Antibody Fv variants against a UPF0175 family protein

The target is a UPF0175 family protein from a Chloroflexota bacterium.

Target sequence: MIEQWQLNQVVKLSQQQPDLVSRAFDDFFHAHNDLWYAVVVGAYLDREINLGRAAELLGLSRAELQKRFATQGIPLRLGAQDIQDARAELQAIESWRQL

Starting Fv, numbered sequentially along each chain: VH: QVQLQQPGAELVKPGTSMKLSCKASGYTFTDDPMHWVKQRPGQGLEWIGMINPDTGKTKYNENFKSKATLTVDKSSSTAYMQFSSLTSEDSAVYYCVRLLLSSGSSIIALDYWGQGTTLTVSS VL: DIVLTQSPASLAVSLGQRATISCRASESAILSGVNLLHWYQQKPGQPPKLLIFRASLLASGIPVRFSGSGSRTDFTLTINPVEADDVATYYCHQLARLPTTFGSGTKLEIK

Modelled complex:
Amino acid sequence: MIEQWQLNQVVKLSQQQPDLVSRAFDDFFHAHNDLWYAVVVGAYLDREINLGRAAELLGLSRAELQKRFATQGIPLRLGAQDIQDARAELQAIESWRQL
Amino acid sequence: QVQLQQPGAELVKPGTSMKLSCKASGYTFTDDPMHWVKQRPGQGLEWIGMINPDTGKTKYNENFKSKATLTVDKSSSTAYMQFSSLTSEDSAVYYCVRLLLSSGSSIIALDYWGQGTTLTVSS
Amino acid sequence: DIVLTQSPASLAVSLGQRATISCRASESAILSGVNLLHWYQQKPGQPPKLLIFRASLLASGIPVRFSGSGSRTDFTLTINPVEADDVATYYCHQLARLPTTFGSGTKLEIK
Repeated sequence: MIEQWQLNQVVKLSQQQPDLVSRAFDDFFHAHNDLWYAVVVGAYLDREINLGRAAELLGLSRAELQKRFATQGIPLRLGAQDIQDARAELQAIESWRQL
Repeated sequence: QVQLQQPGAELVKPGTSMKLSCKASGYTFTDDPMHWVKQRPGQGLEWIGMINPDTGKTKYNENFKSKATLTVDKSSSTAYMQFSSLTSEDSAVYYCVRLLLSSGSSIIALDYWGQGTTLTVSS
Repeated sequence: DIVLTQSPASLAVSLGQRATISCRASESAILSGVNLLHWYQQKPGQPPKLLIFRASLLASGIPVRFSGSGSRTDFTLTINPVEADDVATYYCHQLARLPTTFGSGTKLEIK
């Protein structure tokens, strides 16, 4: 069971030794990919990050994450930045098609 | 499944010309540009050029403009690279590789590589 | 032409540890607002295999222990944890400008 003092000390240590804590988090979440997914989806649902950022953190394209959310019944939110990013992708594709 | 079939090896004499083939299957040949890449033994990767298989338009690395000519045959879904006047400096592995533009995930990358043709130019 | 400078040229990493490979572009690797910087793995006698596309996205079938980060000119490939199957040469590649160019490669070995 995780106790509150453990979380508090990790937060304090993240300010004192940020590289140590950041590296430990990277290692932990790489070993626990399902937990990482749950954390990222939670942040998305809490509006801490948008769809595009959530997809980036998971190493997925926005389209792949949308498809996964649809399968899992997770509501989709598309903001202005998500739409702008999709348009940029289509523009890059068109630039290569015209060559 | 996507396949790009290339001959495994070719042995030719200096001063000759030859044509390397790359037969595509498992996808719509005209949807995605074909690129060609050279790799000398134990060395890095060098871009030769590309061809739009729908229009036949090409783009070349300046270093290869006088050496290589890229063509396609749409009816056989085959891309070709023809060399002019081969030298020992042309000995290398030559890859054909697809630039995937048609994916719904907007991949925009050289995603599928042929196995490569090992070309040896020797007198 | 965009020159891609990889570092280190080679590295040796213990099994289970983290490997980090850097790619620096001499000009921005952005086309129409999209990072077109990709990472490839190549084993002897094989063609390159796409690992990471558009800086940070996993190609199909690539395990999550491979990850990519960076934008514009500075990019990183991370392998964590390193496994024996990861012994290979790694290349970055840009599709933002013609001629499209590759990095010089980074050789990963197990120490």

Every structure and every verdict on binding here comes from a computed model of the interface, not from measurement.

1. Heavy D31W with light L58S leaves predicted affinity essentially unchanged from the starting design, which remains the reference. Heavy Asp31 in CDR-H1 hydrogen-bonds through its backbone to target Arg97, whereas tryptophan only grazes that residue. In CDR-L2, serine keeps the main-chain hydrogen bond between light position 58 and target Gly59, a bond that needs no particular side chain.

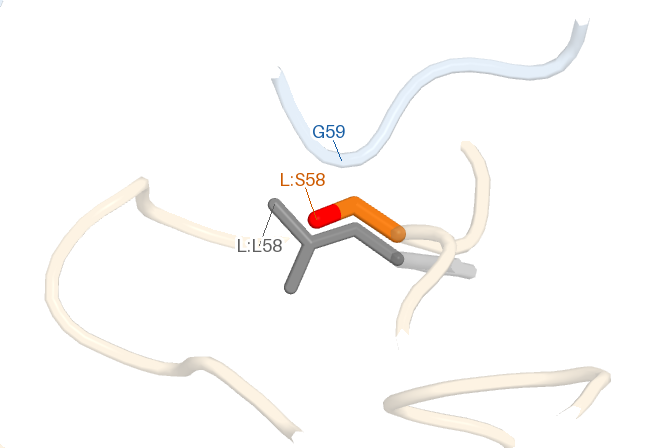
Light L58S beside target Gly59, with the old side chain in gray, the new one in orange and the target in blue. The close-ups each come from a single predicted structure, whose polar contacts are dashed; a bond that most other predictions lack is treated as absent in the text.

2. With heavy K59E, light L31Y and light V34T, predicted affinity decreases. Heavy Lys59 rests against target Leu99, but glutamate finds no lasting partner. In CDR-L1, Tyr31 extends leucine's contact with target Ala92 to Ser95 and Trp96, while Thr34 gives up most of valine's packing on target Ala88, Glu89 and Ala92. Heavy His35 also leaves target Trp96, and heavy Ser106 loses its hydrogen bond to target Glu89. The losses appear to outweigh the tyrosine's wider reach.

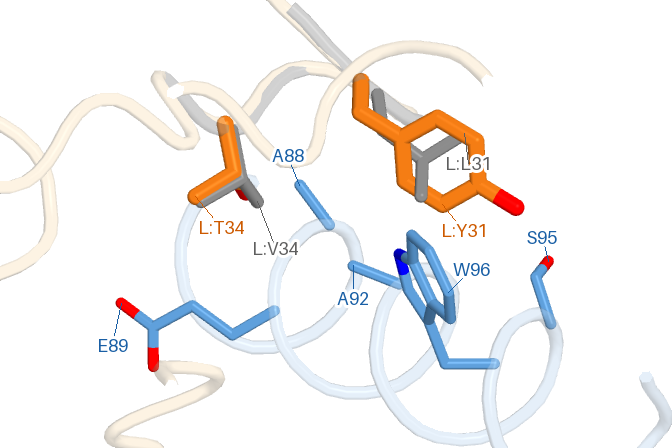
Light L31Y and V34T with target Ala88, Glu89, Ala92, Ser95 and Trp96.

3. This mutant combines heavy S105Y, light L57N and light L98I, and its predicted affinity decreases. Heavy position 105 in CDR-H3 trades a hydrogen bond to target Glu64 for packing against Ala63. Light Asn57 only skims target Leu60 and Ser61, where leucine sits snugly. Light Ile98 preserves the contacts with target Trp96 and Leu99, and heavy Leu101 gains target Ile93. The polar amide beside target Leu60 is a plausible cost, though it is not tested alone.

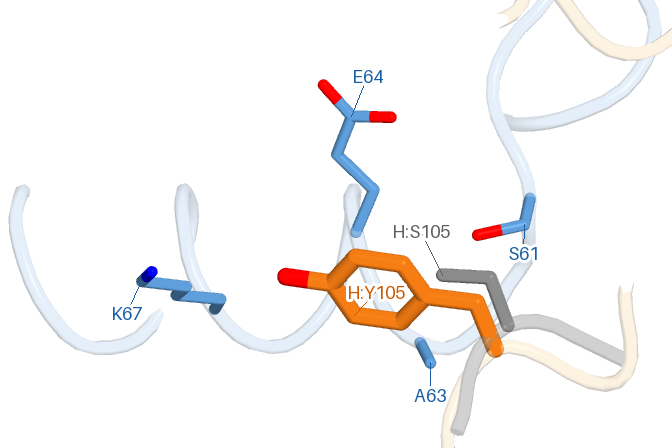
Heavy S105Y with target Ser61, Ala63, Glu64 and Lys67.

4. Heavy K59A, G104W and I108V together decrease predicted affinity sharply, and no reliable bound arrangement emerges. In the reference, heavy Lys59 meets target Leu99, heavy Ile108 meets target Ile93, and heavy Gly104 brushes target Ala63. Two swaps shorten packing side chains, and the third may restrict the shapes open to CDR-H3. Any of them could be responsible.

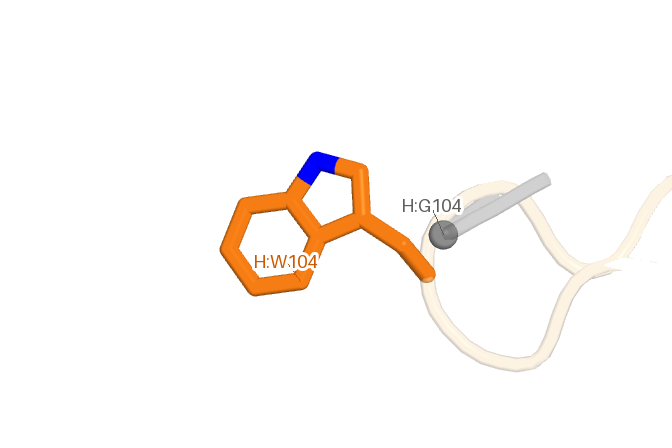
Heavy G104W laid onto the reference pose, with no target residue near enough to draw.

5. For heavy L101E plus light L31I, the decrease in predicted affinity is large. Heavy Leu101 normally lies against target Trp96 and Arg97, and light Leu31 against target Ala92. The mutant cannot be placed with confidence, so its contacts are unknown. Glutamate might seem a partner for the arginine, but burying its charge beside the tryptophan may cost more than pairing returns.

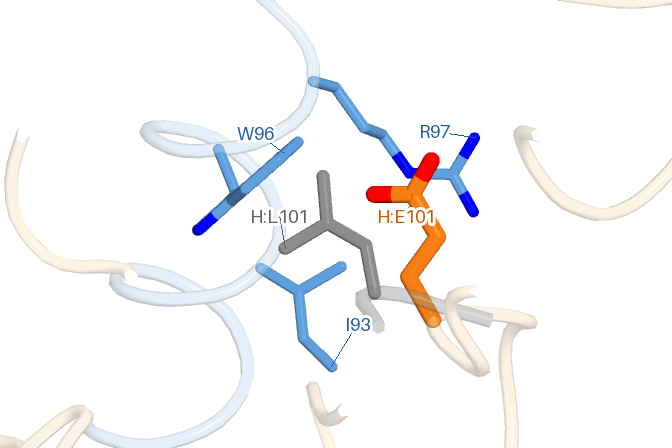
Heavy L101E with target Ile93, Trp96 and Arg97.

6. The swaps are heavy L99P, heavy L101V and light S56R. Predicted affinity decreases steeply, leaving the binding mode unresolved. Both heavy leucines press on target Trp96 in the reference, while light Ser56 lies at the edge of target Glu56 and Gly59. Proline could distort the base of CDR-H3 and valine has less reach, so the surface that receives the tryptophan may be disrupted.

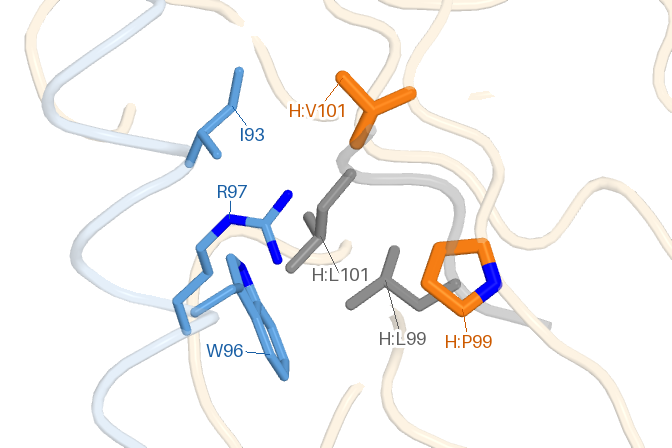
Heavy L101V and L99P laid onto the reference pose, with target Ile93, Trp96 and Arg97.

7. Heavy S105Y is now combined with light L31M and light L57V, and predicted affinity increases. Heavy Tyr105 replaces serine's hydrogen bond to target Glu64 with packing on Ala63 and Glu64 and a hydrogen bond to Lys67. Flexible light Met31 keeps target Ala92 and also reaches Trp96. Light Val57 retains target Leu60 and Ser61. Light Val34 slips off target Ala92, and light Arg54 loses its packing on target Glu89 but keeps the salt bridge. Mutant 3 has the same tyrosine, so the accompanying light swaps evidently matter. This mutant becomes the reference.

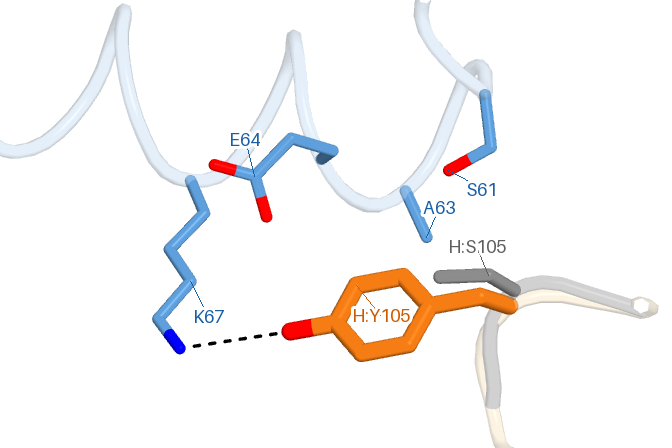
Heavy S105Y among target Ser61, Ala63, Glu64 and Lys67.

8. Light S32R, L36E and V57L bring a large decrease in predicted affinity, with no dependable model of the complex. In the reference, light Ser32 fits against target Gln91 and Ala92, and light Leu36 grazes target Trp96. Leucine at light 57 already fits target Leu60 and Ser61 in the starting design, so the bulky arginine or the new charge near the tryptophan is the likelier problem.

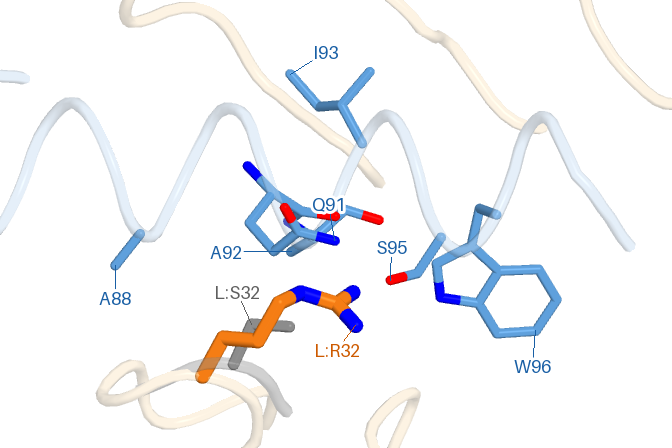
Light S32R laid onto the reference pose, with target residues including Gln91, Ala92 and Ser95.

9. When heavy K57R is paired with light R54L, predicted affinity decreases strongly and the Fv's placement becomes uncertain. Heavy Lys57 only just reaches target Leu99, and arginine conserves its charge. Light Arg54 forms a salt bridge with target Glu89 that leucine cannot make, which is the more probable source of the loss.

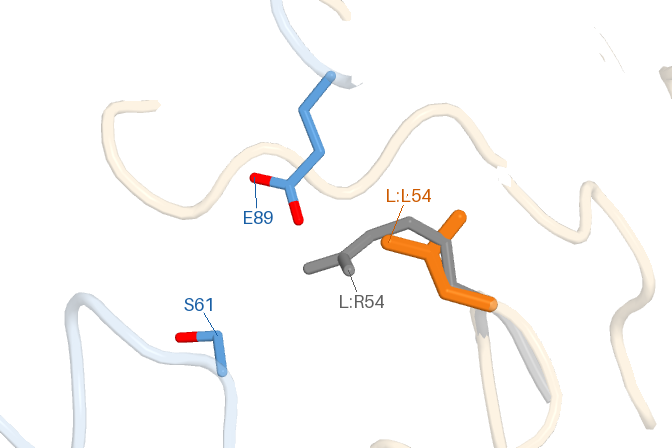
Light R54L laid onto the reference pose, with target Ser61 and Glu89.

10. Two glycine swaps, heavy I108G and light S32G, greatly decrease predicted affinity. No convincing complex remains to inspect. The swaps remove the side chains that meet target Ile93 and target Gln91 and Ala92, respectively. Glycine may also loosen both loops, making them costlier to order against the target helix.

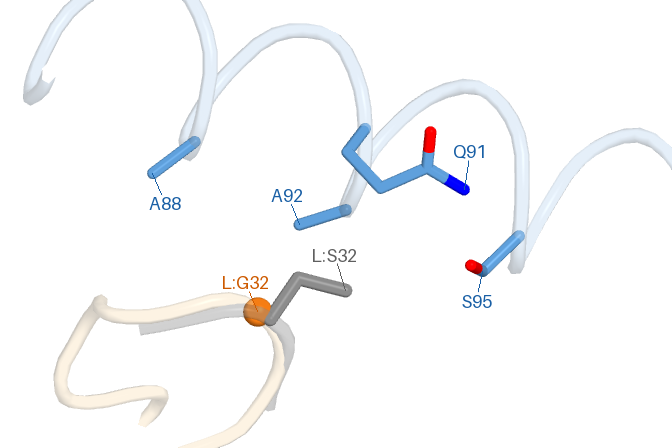
Light S32G laid onto the reference pose, with target Ala88, Gln91, Ala92 and Ser95.

11. With light S56V and L58R, both in CDR-L2, predicted affinity increases. Light Val56 packs against target Glu56, which serine hardly reaches. Light Arg58 keeps the main-chain bond to target Gly59, lies against that residue, and adds a hydrogen bond to the backbone of target Leu58. Heavy Tyr105 loses its bond to target Lys67, but the closer fit of CDR-L2 appears to more than compensate. Both swaps pass into the new reference, their separate shares unknown.

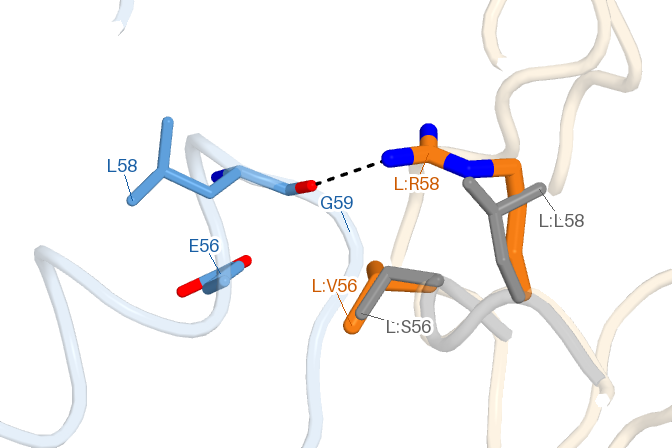
Light L58R and S56V with target Glu56, Leu58 and Gly59.

12. Light V57N, R58L and L98I decrease predicted affinity by a wide margin. Light Asn57 holds target Leu60 but loses Ser61. Light Leu58 keeps its contacts with target Gly59 but lacks the bond to the backbone of target Leu58. In the framework, light Arg18 loses its salt bridge to target Asp26. Light Ile98 still meets target Trp96 and Leu99, so the contacts point more toward the CDR-L2 swaps.

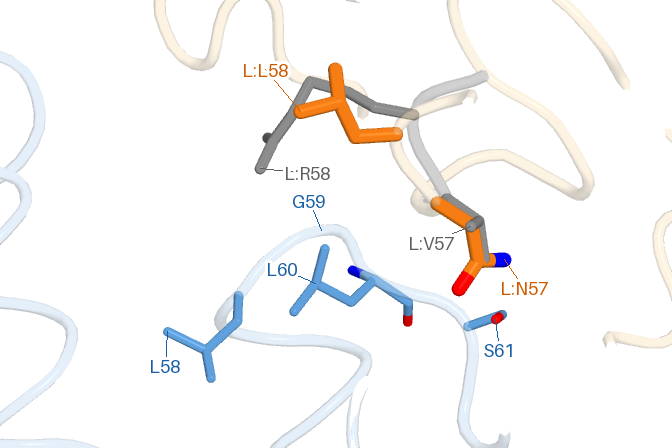
Light V57N and R58L with target Leu58, Gly59, Leu60 and Ser61.

13. The mutant carrying heavy M50V and light L95W shows a steep decrease in predicted affinity and has no trustworthy bound structure. In the reference, heavy Met50 spans target Trp96 and Leu99, while light Leu95 packs against target Trp96 and hydrogen-bonds to it through its own backbone. Shortening one wall of this pocket and crowding another probably spoils the fit.

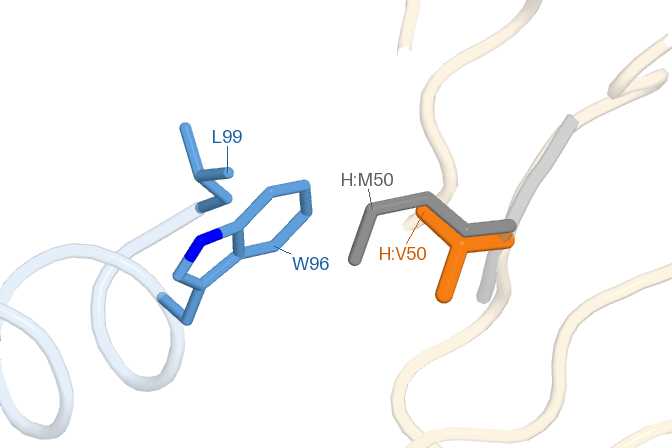
Heavy M50V laid onto the reference pose, with target Trp96 and Leu99.

14. After heavy Y105R, light A29L and light M31Y, predicted affinity decreases. Heavy Arg105 gains a salt bridge to target Glu64 but gives up Ala63. Light position 29 makes no steady contact either way. Light Tyr31 keeps target Ala92 and Trp96 and adds packing and a hydrogen bond at Ser95. However, heavy Leu101 loses target Ile93, and heavy His35 leaves target Trp96, as in mutant 2. The new polar bonds seem not to repay the lost packing.

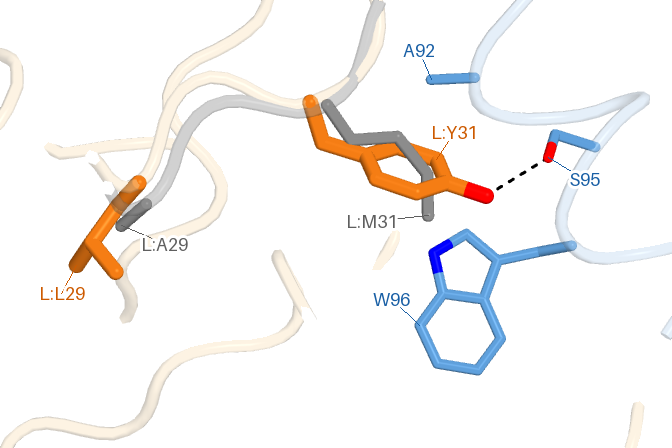
Light M31Y and A29L with target Ala92, Ser95 and Trp96.

15. Heavy Y105T and light V57N produce a large decrease in predicted affinity. Heavy Thr105 touches target Ser61 instead of covering Ala63 and Glu64. Light Asn57 makes only glancing contact with target Gly59, Leu60 and Ser61, although light Arg54 regains its packing on target Glu89. Every mutant with this asparagine has lost ground, which suggests that the site prefers a nonpolar side chain.

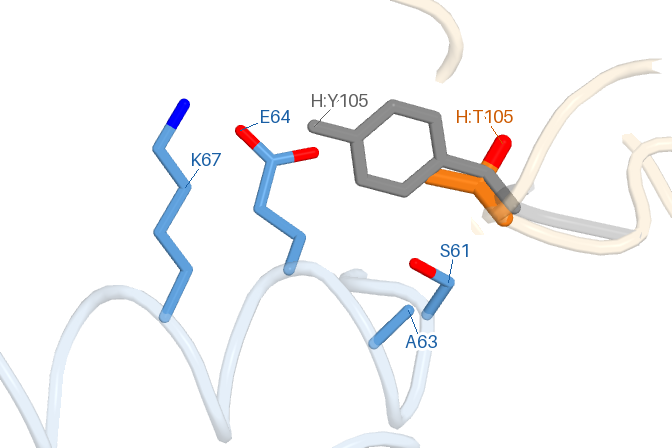
Heavy Y105T with target Ser61, Ala63, Glu64 and Lys67.

16. Next come heavy D31I and I108E. Predicted affinity decreases sharply, and the modelled complex is too uncertain to read. Heavy Asp31, whose backbone bonds to target Arg97, tolerates replacement in mutant 1. Suspicion therefore falls mainly on heavy Glu108, which puts a charge where isoleucine makes hydrophobic contact with target Ile93.

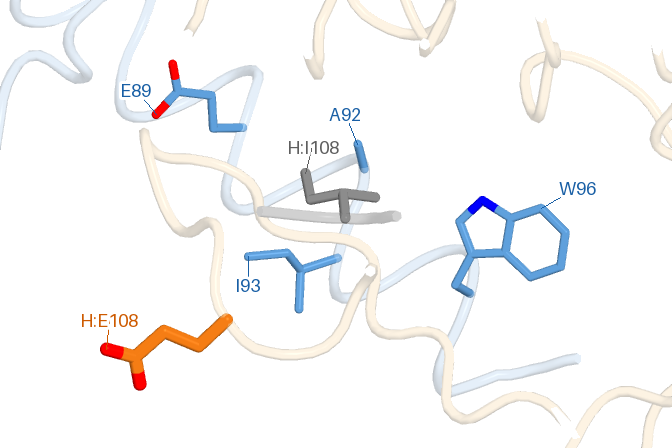
Heavy I108E laid onto the reference pose, with target Glu89, Ala92, Ile93 and Trp96.

17. Combining heavy I108M, light M31A and light R58Y decreases predicted affinity greatly, with no well-defined binding mode. Alanine is probably too short to replace light Met31 on target Ala92 and Trp96. Tyrosine may not reproduce the bond from light Arg58 to the backbone of target Leu58, and methionine lacks the branched shape that heavy Ile108 presents to target Ile93. These effects cannot be separated.

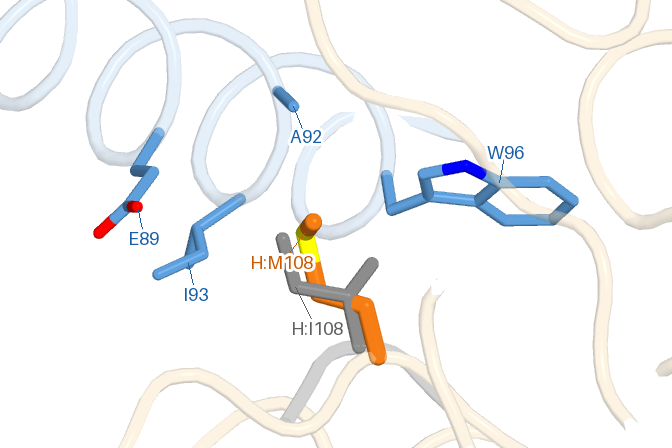
Heavy I108M with target Glu89, Ala92, Ile93 and Trp96.

18. With heavy L101I, heavy G104H and light L36Y, predicted affinity decreases. Heavy Ile101 retains target Ile93, Trp96 and Arg97 and adds a backbone bond to the arginine, while heavy His104 stays peripheral, like glycine. Light Tyr36 turns a faint contact with target Trp96 into packing and a hydrogen bond, and heavy Ile108 gains target Ala92 and Trp96. Heavy Asn52 shifts its bond from the backbone of target Arg97 to that of Leu99. Heavy Asp31 loses its bond to target Arg97, and heavy His35 leaves target Trp96. These mixed changes do not clearly explain the result.

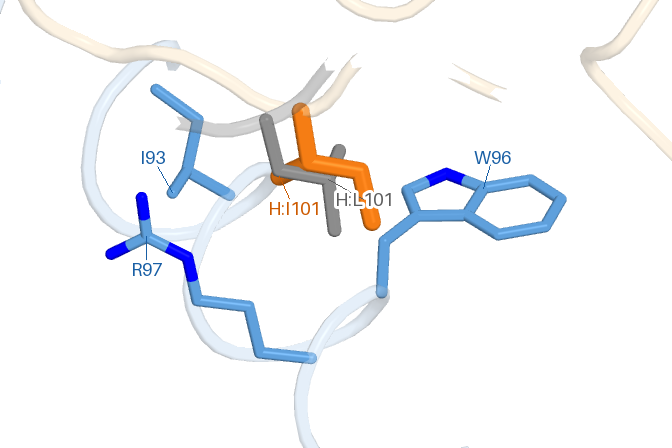
Heavy L101I with target Ile93, Trp96 and Arg97.

The best design overall is mutant 11, carrying heavy S105Y and light L31M, S56V, L57V and L58R. Its predicted affinity is far above that of the starting design, and its interface is modelled with confidence.

Final Fv: VH: QVQLQQPGAELVKPGTSMKLSCKASGYTFTDDPMHWVKQRPGQGLEWIGMINPDTGKTKYNENFKSKATLTVDKSSSTAYMQFSSLTSEDSAVYYCVRLLLSSGYSIIALDYWGQGTTLTVSS VL: DIVLTQSPASLAVSLGQRATISCRASESAIMSGVNLLHWYQQKPGQPPKLLIFRAVVRASGIPVRFSGSGSRTDFTLTINPVEADDVATYYCHQLARLPTTFGSGTKLEIK

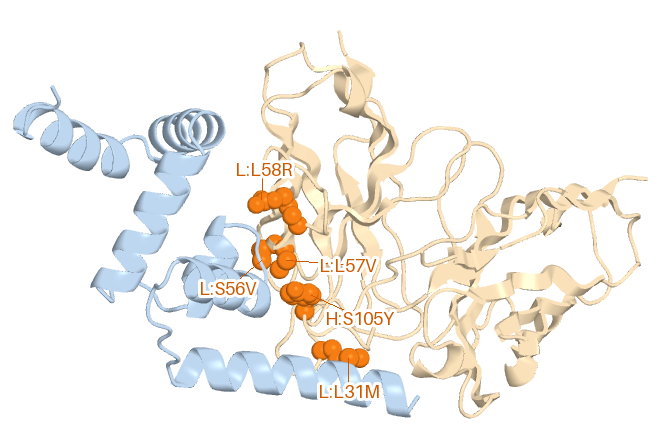
The whole final complex, with the target in pale blue, the Fv in pale orange and the side chains that differ from the start as orange spheres.

The predictions favor a close, largely nonpolar fit around target Ile93, Trp96 and Leu99. Heavy His35, Met50, Leu99, Leu101 and Ile108 supply it together with light Leu95, Leu98 and a flexible Met31. Along the same target helix, they favor a small light Ser32 against Gln91 and Ala92, with a positive light Arg54 and the hydrogen-bonding heavy Ser106 at Glu89.

At the second patch, from target Glu56 to Glu64, the favored combination is compact valines at light 56 and 57, an arginine at light 58 that bonds to the target backbone, and an aromatic heavy Tyr105. In the framework, light Arg18 and Asn80 offer charged and polar partners to target Asp26 and Asp27, though neither is varied.

Because the swaps come in groups, the cautions are inferences. The predictions disfavor acidic or shortened side chains at heavy 101 and 108, asparagine at light 57, and loss of the charge at light 54. They also disfavor added aromatic bulk at light 31, 36 or 95 around target Trp96, even where it brings a new hydrogen bond.